# Mutating a minibinder against a Litoreibacter histidine phosphatase family protein

The binder covers a surface made mostly of loops, with a short stretch of helix, where exposed hydrophobic side chains lie among charged groups and open backbone. The target is a histidine phosphatase family protein from an uncultured Litoreibacter species, possibly one domain of it. All structures and binding effects here are computed, not measured.

Target sequence: MTIHLIRHGQSEFNAAFTGAGDPMIFDAPLTELGQSQARATRARAAALGIEDILCSPLTRAIQTARLIFPQRQISVEPETREHLGHSCDIGISPSRLSRSFPDMTFDHLPQIWWHQGPENEYGVPVEPQDIFAARMARLARALHARQTRPLAVVCHGHVIRELTGIDPNNCDIVELTA

Starting 74-residue binder: MEISAEDLAVVQDYVQRIAEGRAGPDDDEAIFARLDPIFKKYSVSQFFEIFADSPNEDAFYEMLRRLHEWRQRH

Backbone model:
Amino acid sequence: MTIHLIRHGQSEFNAAFTGAGDPMIFDAPLTELGQSQARATRARAAALGIEDILCSPLTRAIQTARLIFPQRQISVEPETREHLGHSCDIGISPSRLSRSFPDMTFDHLPQIWWHQGPENEYGVPVEPQDIFAARMARLARALHARQTRPLAVVCHGHVIRELTGIDPNNCDIVELTA
Amino acid sequence: MEISAEDLAVVQDYVQRIAEGRAGPDDDEAIFARLDPIFKKYSVSQFFEIFADSPNEDAFYEMLRRLHEWRQRH
Repeated sequence: MTIHLIRHGQSEFNAAFTGAGDPMIFDAPLTELGQSQARATRARAAALGIEDILCSPLTRAIQTARLIFPQRQISVEPETREHLGHSCDIGISPSRLSRSFPDMTFDHLPQIWWHQGPENEYGVPVEPQDIFAARMARLARALHARQTRPLAVVCHGHVIRELTGIDPNNCDIVELTA
Repeated sequence: MEISAEDLAVVQDYVQRIAEGRAGPDDDEAIFARLDPIFKKYSVSQFFEIFADSPNEDAFYEMLRRLHEWRQRH
């Protein structure tokens, strides 16, 4: 019945970002604070009785999901990746993810699974809003079609904002309603 | 536009130096003066698949970070 969207913990990009430019931290991992936020979310997540777990292939989301749901099977869904706007939203290859997370499956990902297009001054292929909105519409349909519930989706601020209208803090759990 | 063999060799050599620990963040001004126009001529995504292997991928992202810092100083 219920779909829970969870924003990743604080990342190294979040901690470095001042608004004055892109700090150029590609596929930024969690900070120590981000790890603590994820661990502190464990009890709330356990109370939800989660039966199925999806996460974004961005490292910060994988790290968050593994800390919230230790020793659980976690499926990677590339459509849950962040709205590409900054360096941290550029990922790494499936082979590299497999080395970092050898107990997870990335074989379904293409070599470049993030948005490609015209690049800003930092070399970041910023995802146009209409392309992002179409991706979120596809994602919403796919999430509602999944049979196993309750479902947790560990993902990102703009994804949750687009799907729910709610702007989450790190590790907030937001319910997706039909 | 396809990446020329000359431009690719410049990028590959520096990435390899980083991957092997033979290049630091304050490397020779001359190398960044060569890298800068290459990354204005081609898109970054043309290089992603070339450097998808683990040590080269990290080194490539580190090179981009160093190029950005060099640009901030100039």

Binder helix 3 meets the target's I90, I112 and E119, while helix 4 runs past the target's F26 and R96. Each candidate is built on the best design so far, called the template, and compared with it. All mutations are in the binder.

## E57R and D58S

Together, E57R and D58S make predicted binding weaker. In the template, helix 4 residue E57 hydrogen-bonds to the target's S93, and D58 forms a salt bridge with the target's R96. The candidate cannot be placed reliably, so its contacts are unknown. Removing both acids and adding a positive charge near R96 is a plausible cause. The template stays.

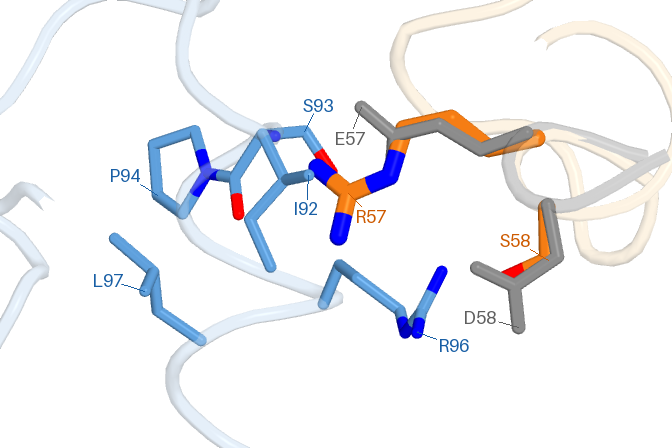
E57R and D58S laid onto the template's pose near target S93 and R96, with old side chains gray, new ones orange and target residues blue. Each close-up shows one of several predicted models, with close polar atoms joined by dashes; the discussion ignores those that don't recur across predictions.

## H68N

Following H68N, the modelled complex shows improved binding. The helix 4 histidine rests against the target's M24 and Y122. Asparagine keeps those contacts and adds a hydrogen bond to the backbone of target D22, which probably accounts for the gain. This candidate becomes the template.

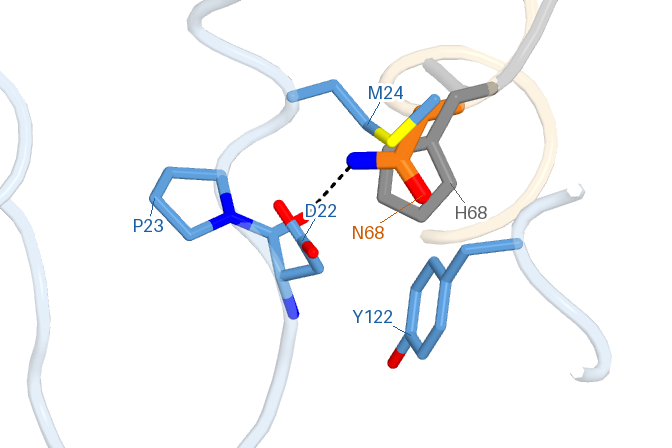
H68N beside target D22, M24 and Y122.

## R65M

In the R65M variant, predicted recognition of the target is about equal to the template's. This helix 4 position trades contact with target M24 for contact with target F26, and binder D53 picks up the target's S95. The exchange appears to bring no net benefit, and R65 stays.

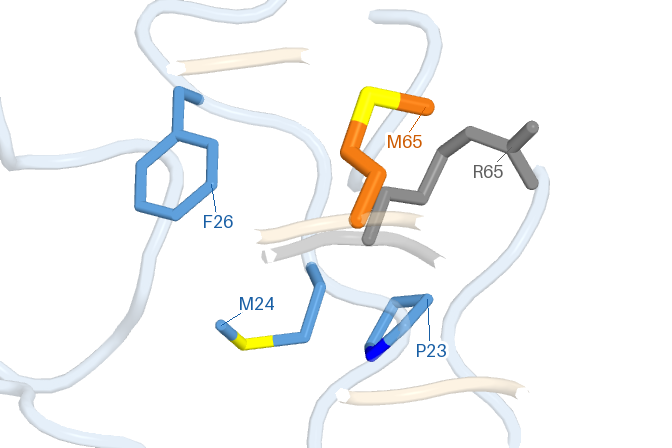
R65M with target P23, M24 and F26.

## S45Q and D53G

The prediction for S45Q with D53G is that binding is sharply up. On helix 3, Q45 keeps the backbone hydrogen bond to target E119, and its longer side chain reaches target Q116, lying against it and hydrogen-bonding to it. In the following loop, G53 gives up the aspartate's contacts with target S95 and Q111 but makes a backbone hydrogen bond to target S93. Glutamine's reach, glycine's flexibility or both may be responsible. Both enter the template.

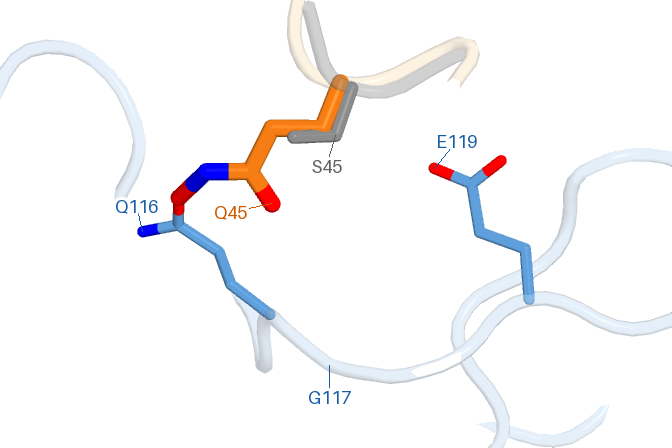
S45Q with target Q116, G117 and E119.

## Q72N

Q72N makes essentially no difference to predicted binding. Near the end of helix 4, glutamine only grazes the target's Y122, and the shorter asparagine has no lasting contact. Little seems to depend on that touch, and Q72 stays.

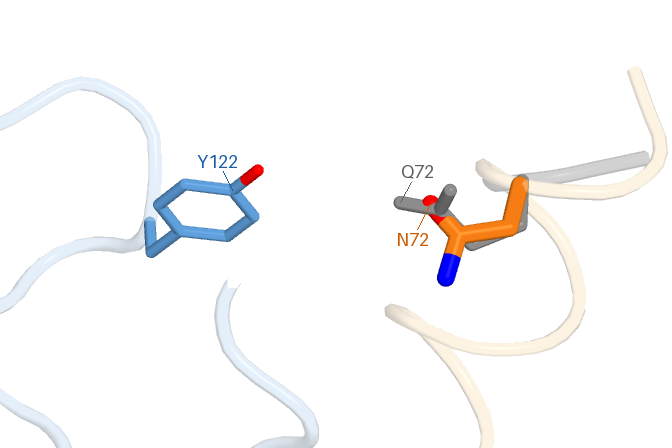
Q72N near target Y122.

## S43P and Y61R

Following S43P and Y61R, the complex is predicted to show severely impaired binding. S43, just before helix 3, only brushes target E119. Y61, on helix 4, lies against target F26 and I92 and hydrogen-bonds to the backbone of target G91. No dependable pose emerges for the candidate. Arginine may suit that hydrophobic patch poorly, but the proline could also be at fault. Neither is kept.

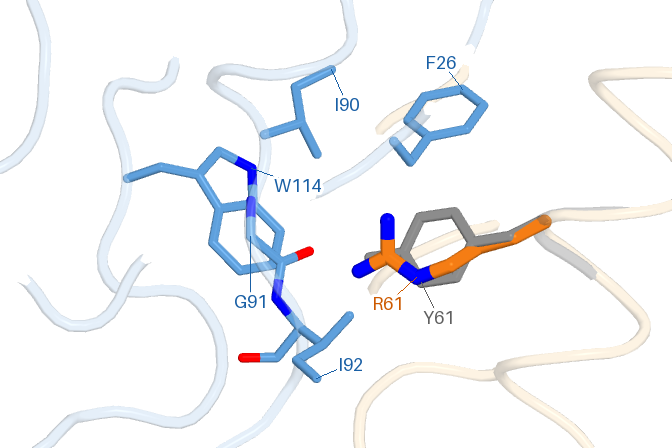
Y61R laid onto the template's pose, with target F26, I90, G91 and I92.

## R71K

In the R71K variant, computed recognition matches the template's. Both basic side chains sit late in helix 4 and make only glancing contact with target E121, so the swap changes little. R71 stays.

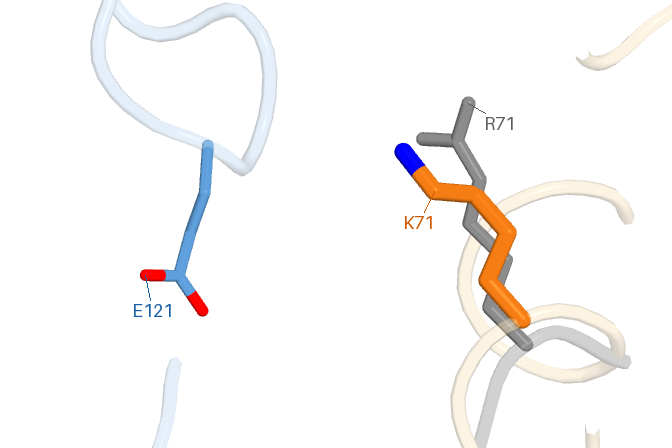
R71K near target E121.

## Q45L and N68A

For Q45L with N68A, the computed call is that binding is down. L45 touches target I112 and Q116 and keeps the backbone bond to target E119, but cannot hydrogen-bond through its side chain. A68 still meets target M24 but loses the bond to the target's D22 backbone. The loss of either amide could explain the drop, and the template is unchanged.

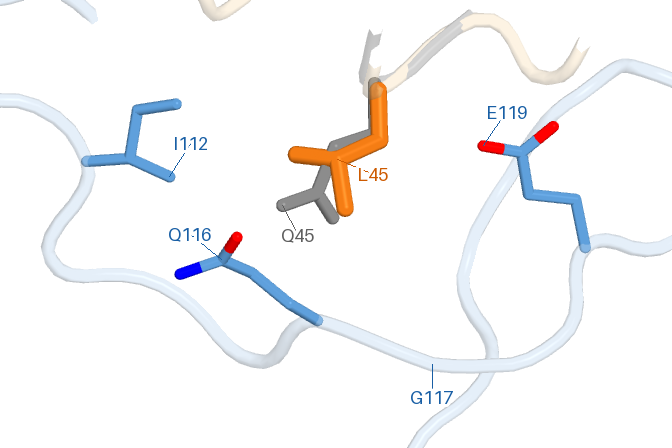
Q45L with target I112, Q116 and E119.

## E57K, D58T and N68M

E57K, D58T and N68M together make predicted binding much weaker. They remove the groups that bond to the target's S93, R96 and D22, and the resulting pose is too uncertain to read. Again a positive charge replaces an acid near R96, though the effects of the three mutations cannot be separated. None is carried forward.

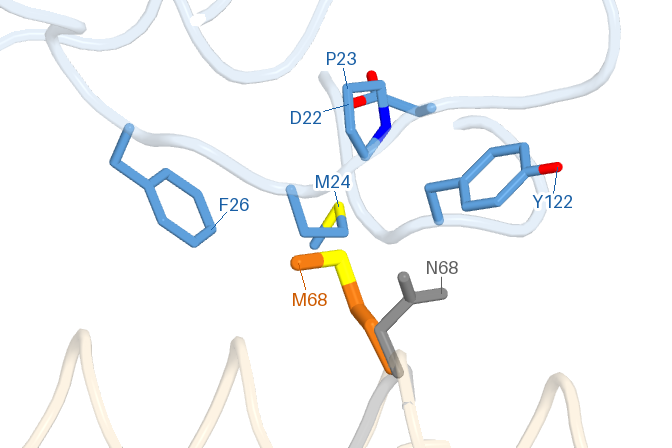
N68M laid onto the template's pose, with target D22, M24 and Y122.

## S43Y and Q45F

Following S43Y and Q45F, modelled binding is heavily impaired. Y43 settles against target P118 and E119. F45 retains contact with target Q116 and the backbone bond to E119, but loses the hydrogen bond to Q116. Two aromatic rings may be a poor match for this largely polar loop, despite the added contact. The template stays.

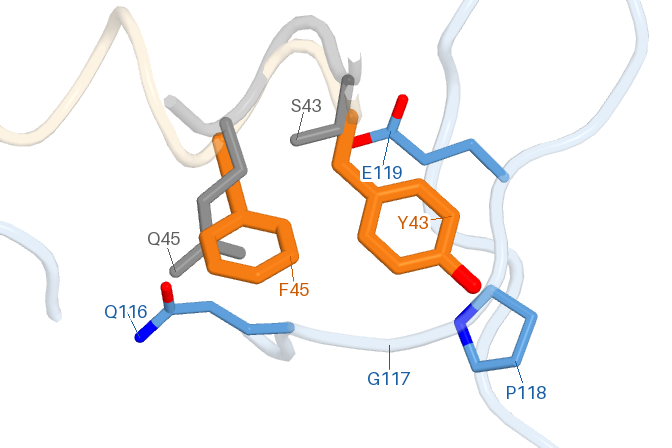
S43Y and Q45F along target Q116, G117, P118 and E119.

## Q45L

In the Q45L variant, predicted recognition is far poorer than in the template. Leucine still leans on target Q116 and keeps the backbone bond to target E119, but the side-chain hydrogen bond is gone. This suggests that the site prefers a polar side chain. The contacts do not clearly explain why the drop is larger than when N68A accompanies it. Q45 stays.

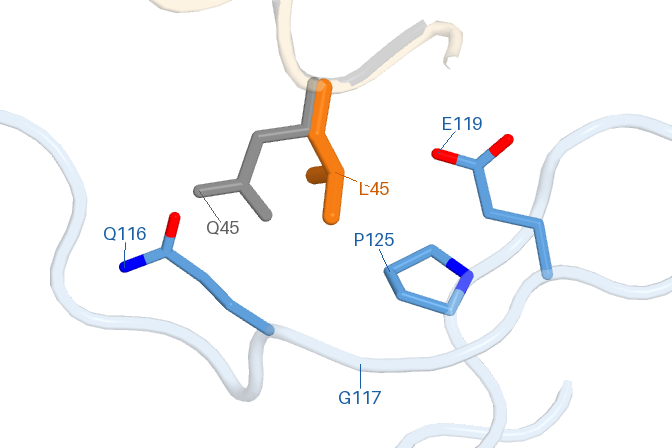
Q45L with target Q116, E119 and P125.

## L64F

The prediction for L64F is that binding is down. The helix 4 leucine rests on target F26, and phenylalanine touches target M24 as well. The contacts alone do not explain the decline, although the larger ring may fit less comfortably. L64 stays.

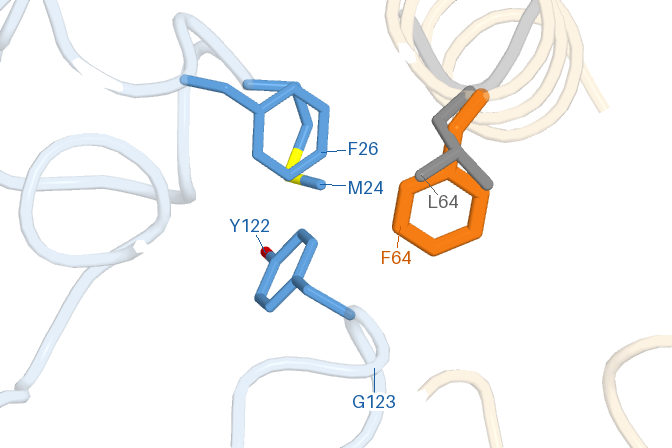
L64F with target M24 and F26.

## S43K

S43K makes computed binding much weaker. Lysine makes fuller contact with target E119 than serine does, but no salt bridge appears. The binder moves on the target, Q45 loses hold of target Q116, and D58 no longer nestles against target R96. Serine often caps the start of a helix, so a long side chain here may unsettle helix 3 or its placement. The mutation is dropped.

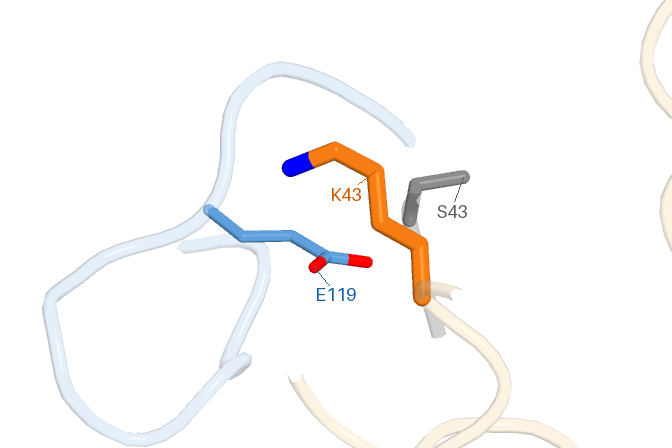
S43K beside target E119.

## S43T, F48M and A52V

Following S43T, F48M and A52V, the complex shows improved binding in the prediction. T43 sits more firmly against target E119 while keeping a small hydroxyl side chain. On helix 3, M48 retains target I90 but lets go of target W114. Loop residue V52 now contacts W114 and target S93, both more closely than the alanine did, and binder Y61 gains target I90.

The hydrogen bonds from Q45 to target Q116 and from G53 to target S93 disappear, so neither is indispensable. Better packing may outweigh them, though no single mutation can be credited. All three enter the template.

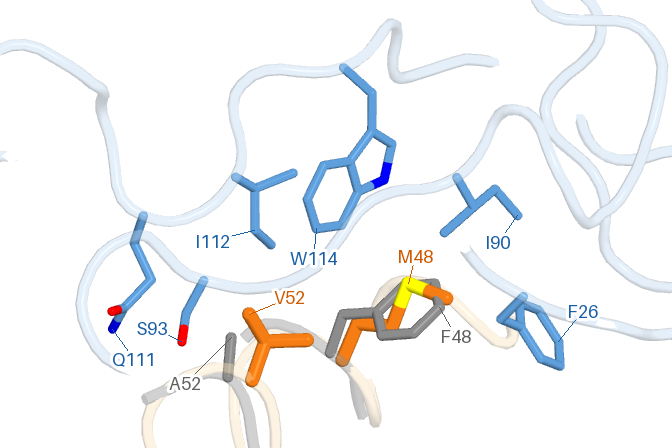
F48M and A52V with target I90, S93, I112 and W114.

## R65A and Q72G

In the variant with R65A and Q72G, predicted recognition is on a par with the template's. R65 only skims target P23 and M24, and alanine still skims M24. G72 loses a faint touch on target Y122. Both helix 4 positions appear peripheral, and the template stays.

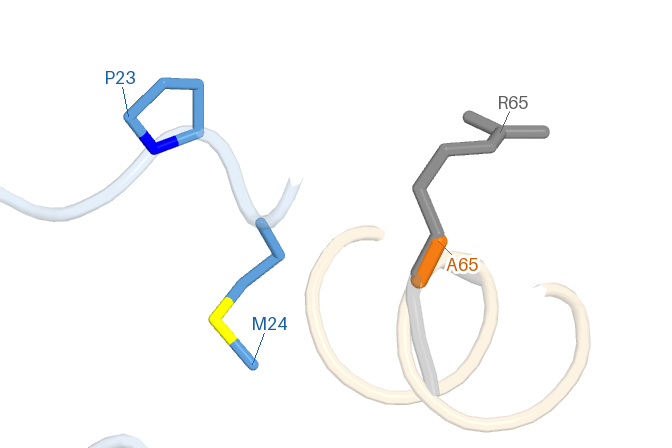
R65A near target P23 and M24.

## Q72M

For Q72M, the computed call is that binding is flat. Methionine finds no persistent partner in place of glutamine's light contact with target Y122, so a hydrophobic side chain seems to add nothing here. Q72 stays.

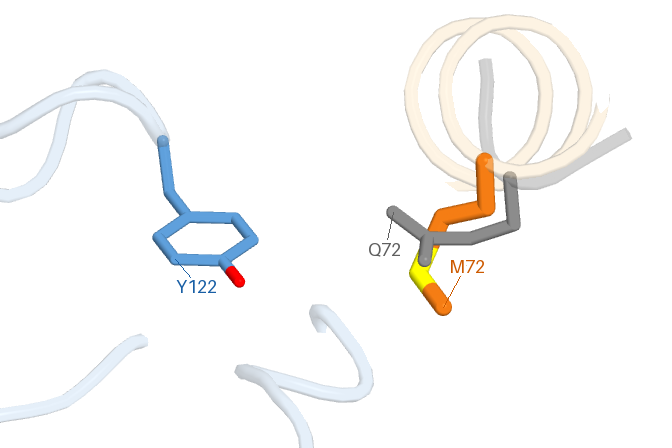
Q72M near target Y122.

## The final design

The best design carries S43T, S45Q, F48M, A52V, D53G and H68N. It is predicted to bind far better than the starting binder, with a confidently modelled interface.

Final sequence: MEISAEDLAVVQDYVQRIAEGRAGPDDDEAIFARLDPIFKKYTVQQFMEIFVGSPNEDAFYEMLRRLNEWRQRH

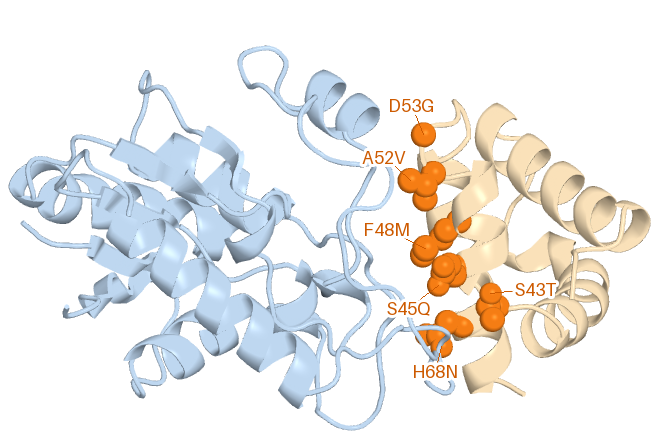
The whole final complex, with the target pale blue, the binder pale orange and side chains that differ from the start as orange spheres.

## What this target wants from a binder

On helix 4, the predictions favor acids at binder positions 57 and 58, facing target S93 and R96, and a short amide at 68 that reaches the target's D22 backbone. Between them, Y61 covers target F26, I90 and I92 and bonds to the G91 backbone, while leucine is preferred to phenylalanine at 64. The evidence for 57, 58 and 61 comes from combined mutations with uncertain poses.

Around helix 3, the binder backbone at 44 and 45 holds target E119. The predictions favor a small hydroxyl residue at 43 and glutamine at 45, beside target Q116. M48 and V52 supply hydrophobic contact with target I90 and W114, and G53 follows them, though each is supported only as part of a combination.

The changes to avoid, by prediction, are positive charge near target R96, long or bulky side chains at binder position 43 and hydrophobic replacements at 45. The mutations tried at binder positions 65, 71 and 72 leave predicted binding about the same.